# Substitutions in a minibinder against an Arcobacteraceae sensor histidine kinase

The target is a sensor histidine kinase from Arcobacteraceae, possibly a single domain of it.

Target sequence: MKYRNELINNQILQSKIKALENELNPHFLFNALNSISELIYLNQKKAEKATLDLSKFLRNAINKESLVSINTEIKMVKTYLEIENIRFDNNIVLNIHPLVKEDSIKIPKFSIQLLVENAIKHGYKGNKLQIDIKIEKEKIEVTNNGKTIERIVFGTGLTNLQERLFLLNVGKLDYKTYKDKMSFIIYLKGK

Starting binder: MSEEKEEKIEEIEDELAEKFERKLLKFVKEPNPKDPDSIRKNKKKLQEIAQKFLKEMAEIREREE

Structure prediction before any mutation:
Amino acid sequence: MKYRNELINNQILQSKIKALENELNPHFLFNALNSISELIYLNQKKAEKATLDLSKFLRNAINKESLVSINTEIKMVKTYLEIENIRFDNNIVLNIHPLVKEDSIKIPKFSIQLLVENAIKHGYKGNKLQIDIKIEKEKIEVTNNGKTIERIVFGTGLTNLQERLFLLNVGKLDYKTYKDKMSFIIYLKGK
Amino acid sequence: MSEEKEEKIEEIEDELAEKFERKLLKFVKEPNPKDPDSIRKNKKKLQEIAQKFLKEMAEIREREE
């Protein structure tokens, strides 16, 4: 009884995690395709580069693991932002501090990318937007310049990330608002 | 799943990803002639290519069950 119930609950948990992951994958693909479709007649060389970047992103995303290294996430975020900067006219600047030397910390796939997407959504006002990714042993913090409202209601993506962090036992998601910047923080669970 | 089966699946997945890249790049290099509706037509075609790719990827893992 107890052993069978634990197996069934684990299978339900893994199915829920995979469903959450599948909801995110089509979103990335279709956003990139929208950017590429708009570029075809404006700048064919950029459209070709974005296509190659998307292919690289998809090869990384095809990895079926629910947890990926921070270095893998950073590579995906850089590729994602290269595509997004096409429509933002390179107004989104990414800074990463400090760079992770080891691949020992694993996080849910697309964790940092979702935070960067939200930094753009809330922080971009037609001017340059600075996004700082700070990677520390116990937390990952994504900070954008530009003030947002005192209260944030999580949309589908952030709610999905919060659930995956909990279900995978990795940590929790929080945010902080300052007068001239906003931070989204993944607090990593220790060993 | 055996290590040999996983390596075979990964080879097929790499081949599909390469095929997808070639289809996308070929379309981007030789798009529909520019007209008032070309952006929407190109978007639809690119989405069709992507949907076929996602379907084929899912089917690989299902067949190897």
């Amino acid at each position: 009884m107890k052993y069978r119930n634990e197996l069934i609950n684990n299978q339900i948990l893994q199915s829920k995690i995979k469903a959450l992951e599948n909801e995110l994958n089509p979103h990335f693909l279709f956003n990139a395709l929208n950017s590429i479709s708009e570029l075809i007649y404006l700048n064919q060389k950029k459209a070709e580069k974005a296509t190659l970047d998307l292919s690289k992103f998809l090869r990384n995303a095809i990895n079926k693991e629910s947890l990926v290294s921070i270095n893998t996430e950073i590579k995906m975020v850089k590729t994602y932002l290269e595509i997004e900067n096409i429509r933002f006219d390179n107004n989104i600047v990414l800074n990463i501090h400090p760079l992770v030397k080891e691949d020992s910390i694993k996080i849910p796939k697309f964790s940092i990318q979702l935070l960067v997407e939200n930094a753009i959504k809330h922080g971009y006002k037609g001017n340059k937007l600075q996004i700082d990714i700070k990677i520390e042993k116990e937390k990952i913090e994504v900070t954008n310049n530009g003030k947002t409202i005192e209260r944030i209601v999580f949309g589908t993506g952030l709610t999905n990330l919060q659930e995956r962090l909990f279900l995978l036992n990795v940590g929790k998601l929080d945010y902080k608002t300052y007068k001239d910047k906003m931070s989204f923080i993944i607090y990593l669970k220790g060993k | 799943m055996s290590e040999e089966k996983e390596e075979k699946i990964e080879e097929i997945e790499d081949e599909l990803a390469e095929k997808f890249e070639r289809k996308l790049l070929k379309f981007v290099k030789e798009p529909n002639p520019k007209d008032p509706d070309s952006i929407r037509k190109n978007k639809k075609k690119l989405q069709e290519i992507a949907q076929k790719f996602l379907k084929e990827m899912a089917e690989i893992r299902e067949r190897e069950e």

All structures and changes in binding described here are predicted, not measured.

## Design 1

Engineered into the starting binder, D14->E/A17->V/E65->Q is predicted to tighten binding. On the first helix, A17 only grazes the target, whereas V17 rests against target L58 and R59. E14 reaches target I62, and position 65 stays clear of the interface. Better filling of this partly hydrophobic patch may outweigh the loss of binder E21's hydrogen bond to target S55, though no substitution is isolated. This design becomes the parent.

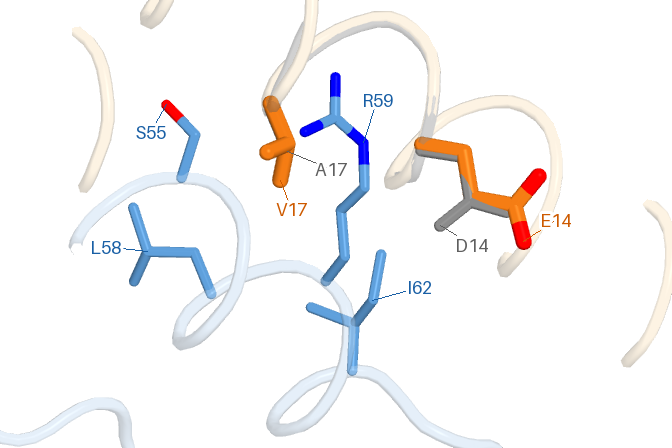
A17->V and D14->E near target S55, L58, R59 and I62, with the old binder laid onto the new pose; old side chains are gray, new ones orange and target residues blue. These views use one predicted model apiece and draw its polar contacts as dashes; the text follows the consensus of the predictions, so the two can differ.

## Design 2

When L24->H/L25->W/L54->M is introduced into the parent, predicted binding is greatly weakened. Parent L24 contacts target L33 and T51, L25 contacts target E48, T51 and L52, and L54 lies among target L24, P26, L29 and F30. The variant cannot be placed reliably, so the cause is unresolved, but polar histidine and bulky tryptophan may be poor replacements for snug leucines.

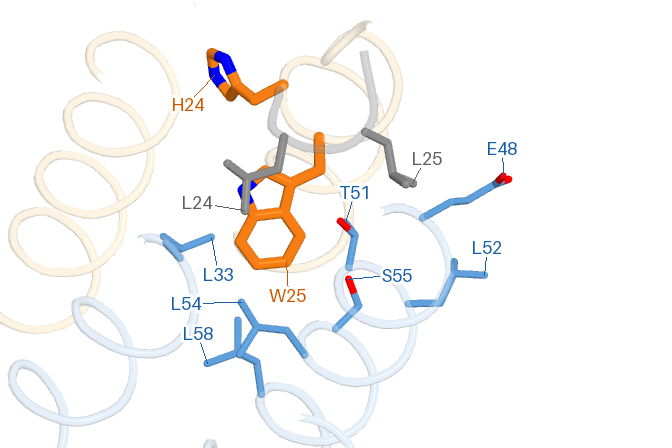
L25->W and L24->H with target L33, E48, T51, L52 and S55.

## Design 3

Versus the parent, the L24->I/L54->E variant is probably an equally good binder. I24, the same size as leucine, still meets target L33 and T51. E54 retains only target L29, while binder E21 regains its hydrogen bond to target S55. The tolerance of a charge at 54 suggests that this site is partly exposed. The parent stays.

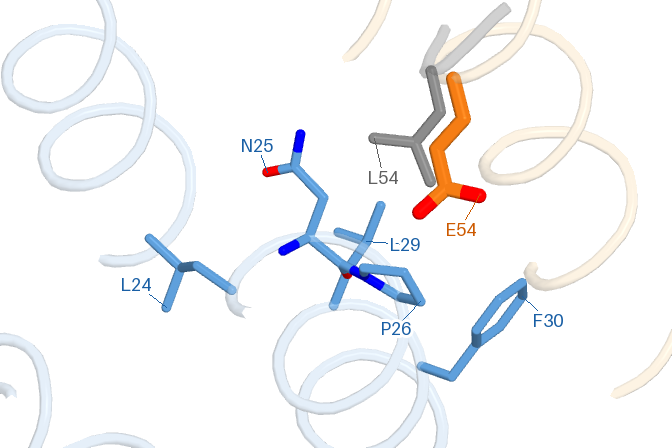
L54->E beside target L24, P26, L29 and F30.

## Design 4

Once F20->I/K29->Y is introduced, the modelled interaction weakens sharply. Parent F20 spans target L29 and L58, while K29 touches target E48 and forms a backbone hydrogen bond to target Q44. No dependable pose emerges. Isoleucine may be too short to bridge the leucines, and tyrosine removes a positive charge beside a glutamate.

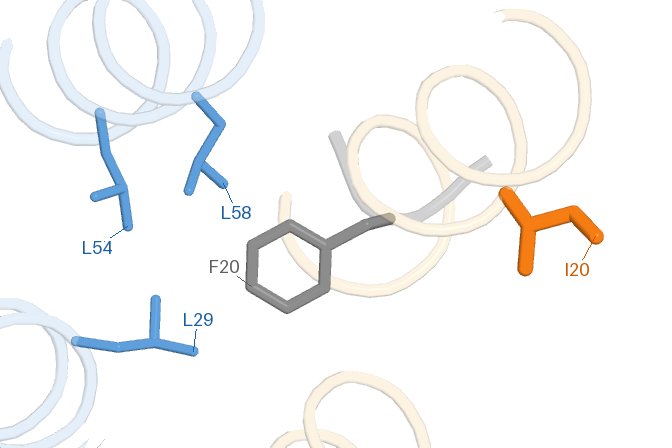
F20->I near target L29, L54 and L58, with the variant laid onto the parent's pose.

## Design 5

E7->W/F20->I/V28->Q likely disfavors complex formation strongly. The binding mode becomes uncertain. Tryptophan cannot make E7's salt bridge to target K64, and glutamine puts a polar group where V28 nestles against target I40, A47 and E48. F20->I, shared with design 4, is a suspect but is never tested alone.

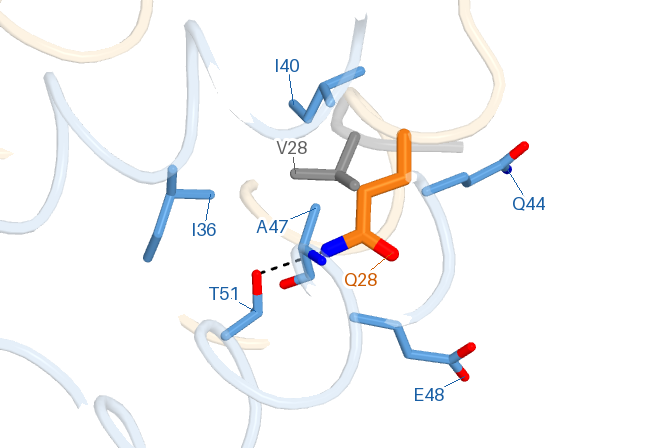
V28->Q among target I36, I40, Q44, A47, E48 and T51.

## Design 6

Carrying E21->D/F27->Y, the binder forms an interaction predicted to be far weaker than the parent's. D21 keeps the salt bridge to target R59 and adds a hydrogen bond to target S55. Y27, however, loses F27's contact with target I40, and the binder's loop at P31 and N32 releases target I40 and Y41. The damage seems to lie around the loop, perhaps because the added hydroxyl fits poorly.

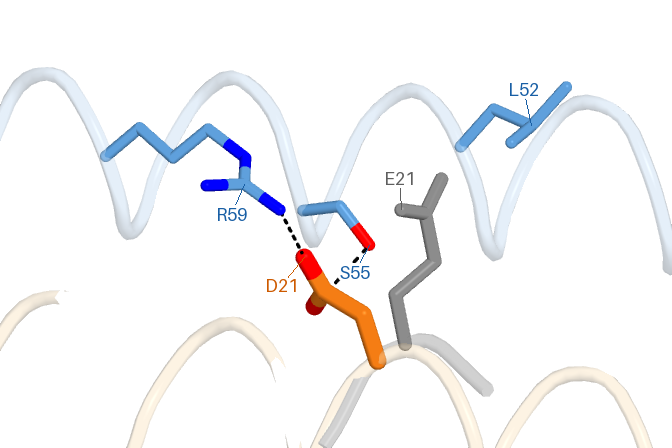
E21->D with target L52, S55 and R59.

## Design 7

Engineered into the parent, K34->G/M57->I is expected to loosen binding greatly. Parent K34 leans on target Y41 and M57 on target L24; the variant has no trustworthy pose. Glycine removes a side chain and may make the loop floppier, while branched isoleucine lacks methionine's reach. Either could contribute.

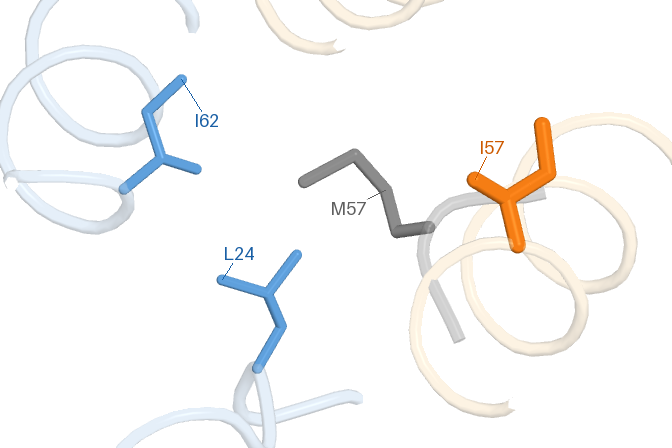
M57->I near target L24 and I62, with the variant laid onto the parent's pose.

## Design 8

When V17->M/L24->Y/K43->S is introduced, computed binding is much weakened. M17 and Y24 keep their predecessors' partners, but S43 gives up a salt bridge to target E38. Binder F20, F27 and P31 also lose target L29, I40 and Y41, respectively. The larger side chains may hold the first helix out of position.

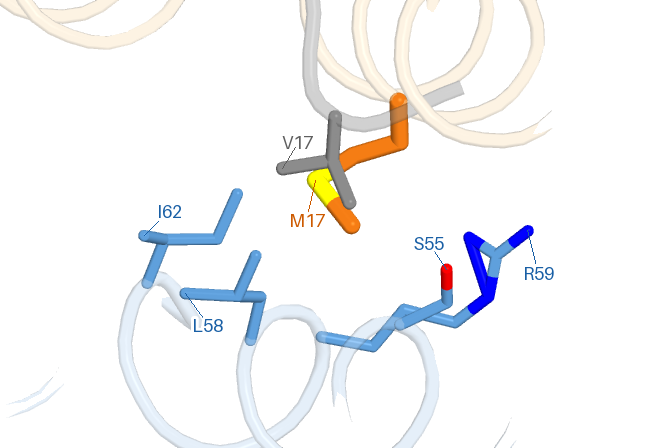
V17->M with target S55, L58, R59 and I62.

## Design 9

Versus the parent, E14->D/L24->F is probably a much weaker binder. D14 trades target I62 for a salt bridge to target R59, and F24 adds target I36 to L33 and T51. Yet binder F20, F27 and P31 lose the same partners as in design 8. Both designs put a ring at 24, suggesting that it acts as a wedge.

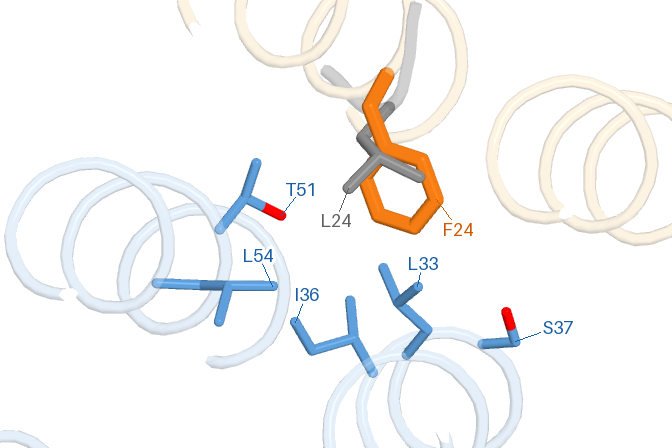
L24->F among target L33, I36, S37, T51 and L54.

## Design 10

Once E13->M/V17->W/S38->W is introduced, the predicted interaction weakens substantially. M13 drops E13's contact with target I62, which W17 picks up alongside L58 and R59. W38 presses on target I40, and binder P31 leaves target I40 and Y41. The tryptophan at 38 may crowd out the loop.

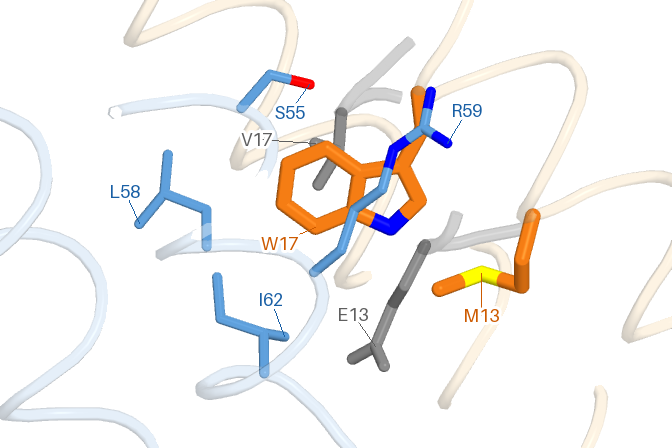
V17->W and E13->M beside target S55, L58, R59 and I62.

## Design 11

E10->Y/L46->I/Q51->R likely leaves complex formation about unaffected. Position 10 exchanges target K64 for I62, I46 adds target L33 to S37, and R51 lies against target F30 as glutamine does. Binder A50 loses target L29. These small trades may cancel, and the parent is retained.

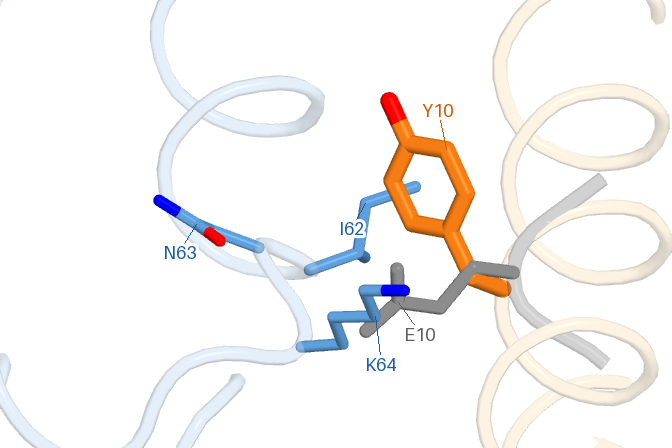
E10->Y near target I62, N63 and K64.

## Design 12

Carrying E18->S/E21->W/L46->E, the binder is predicted to interact far more weakly than the parent. No convincing pose results. Parent E18 merely brushes target R59, but E21 forms a salt bridge with it that tryptophan cannot supply. E46 places a charge where leucine sits against target S37, another plausible cost.

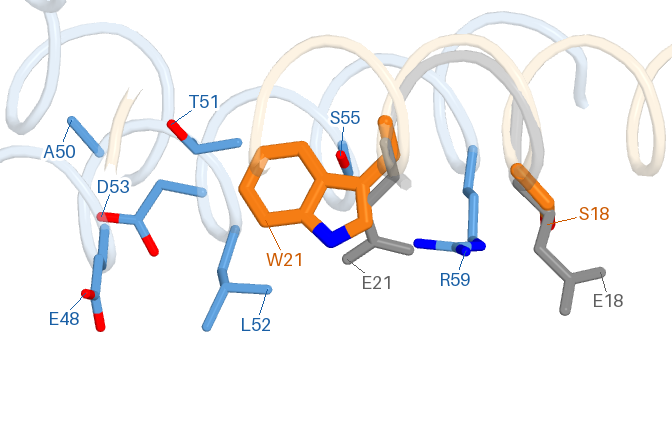
E21->W and E18->S near target E48, T51, L52, S55 and R59, with the variant laid onto the parent's pose.

## Design 13

Engineered into the parent, L25->A/R61->Q loosens predicted binding. L25 covers target E48, T51 and L52, whereas alanine only skims T51, and binder K29 also loses target E48. Position 61 is marginal with either side chain, so lost packing at 25 is the likelier explanation.

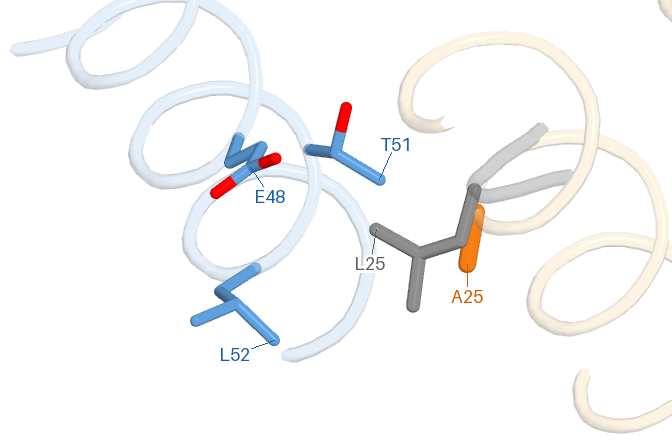
L25->A with target E48, T51 and L52.

## Design 14

When Q47->F/Q51->R is introduced, predicted binding is improved. On the second helix, Q47 touches only target F30, but F47 extends across F30, L33 and N34, burying a ring on a largely hydrophobic surface. Binder K43 swaps its salt bridge to target E38 for a hydrogen bond to N34. R51 stays on target F30 and also appears in the neutral design 11, making F47 the likelier contributor. This design becomes the parent.

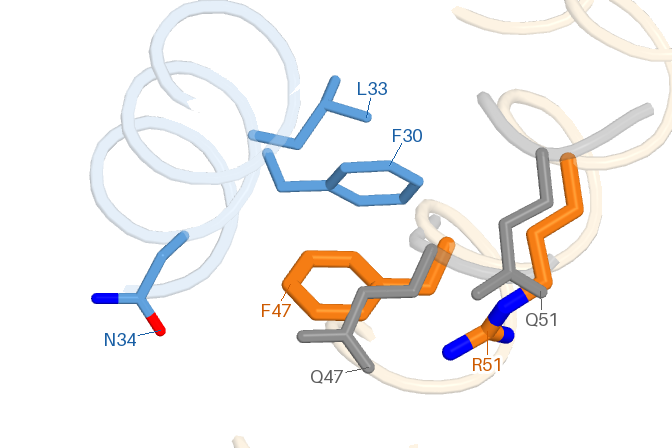
Q47->F and Q51->R against target F30, L33 and N34.

## Design 15

Versus the new parent, E13->D/F47->L is probably the weaker binder. D13 sits closer to target I62, but L47 keeps only target F30, and binder K43 loses its hydrogen bond to target N34. Leucine appears too small to cover this patch, although the change at 13 may also matter.

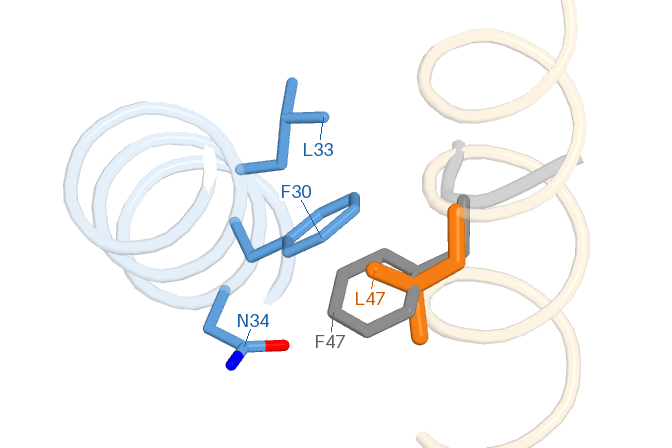
F47->L with target F30, L33 and N34.

## Design 16

Once L25->K/N32->Y/A50->V is introduced, the modelled interaction weakens greatly. K25 abandons all of leucine's contacts. Y32 leans on target I40 and Y41 but lacks the backbone hydrogen bond to Y41, and V50 exchanges target F30 for L33. Binder F20, L24 and P31 lose contacts too, suggesting that the whole binder sits less well.

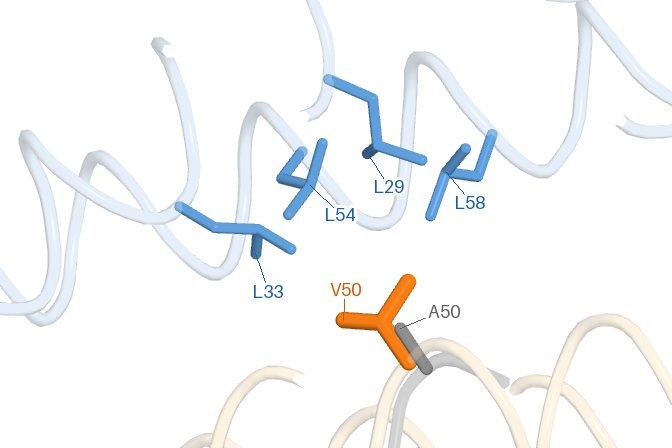
A50->V near target L29, L33, L54 and L58, with the old binder laid onto the new pose.

## Design 17

N42->S/F47->M likely disfavors complex formation. M47 retains target F30, L33 and N34. The shorter S42 loses both the contact with target I40 and the hydrogen bond to Y41, and binder P31 slips off both residues. This points toward position 42, without excluding a cost from losing the ring at 47.

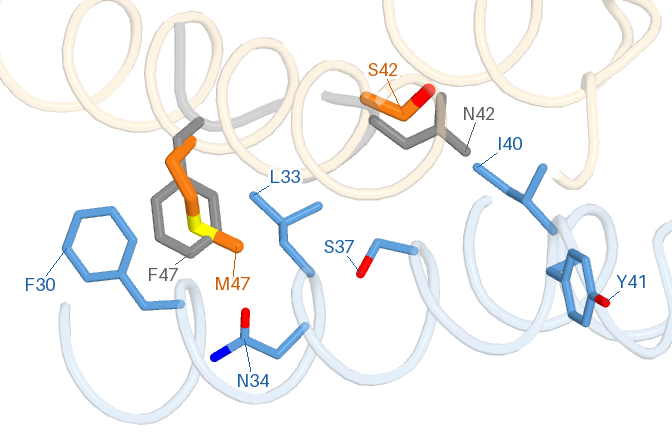
F47->M and N42->S with target F30, L33, N34, S37, I40 and Y41.

## What the predictions favor

Design 14 is the best overall, carrying D14->E/A17->V/Q47->F/Q51->R/E65->Q. It has a confidently modelled interface and is predicted to bind far better than the starting binder.

Final binder: MSEEKEEKIEEIEEELVEKFERKLLKFVKEPNPKDPDSIRKNKKKLFEIARKFLKEMAEIREREQ

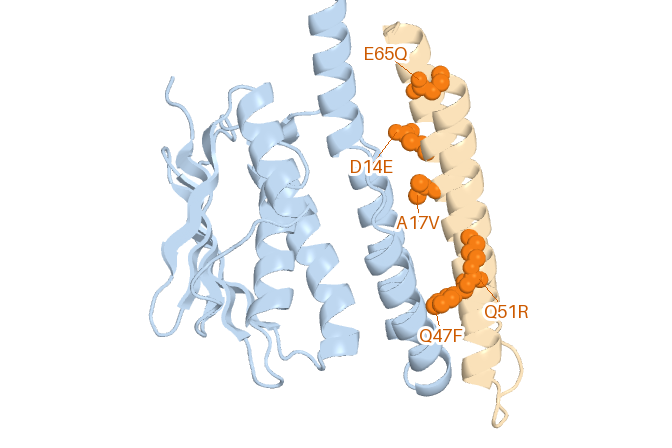
The final complex, with the target pale blue, the binder pale orange and side chains that differ from the start as orange spheres.

Because substitutions come in groups, preferences at single positions are inferences. Along the first helix, the predictions favor closely fitted hydrophobic side chains: V17 and F20 at target L58, leucine or isoleucine at 24 against target L33 and T51, L25 over target T51 and L52, and F27 and V28 at target I40. An acidic residue at 21 complements target R59.

Between the helices, the predictions favor keeping binder P31, N32, K34 and N42 around target Y41, with P31 and N42 also against I40. Every design in which P31 loses either partner is predicted to bind more weakly.

On the second helix, phenylalanine is favored at 47, covering target F30, L33 and N34, with leucine or isoleucine at 46. Positions 10, 51 and 54 appear more forgiving.

The predictions argue against rings at 24, small or charged residues at 25, shortening F20 or N42, and tryptophan beside the loop at 38. A bulkier side chain can gain local contacts while the design loses the packing that seats the rest of the binder.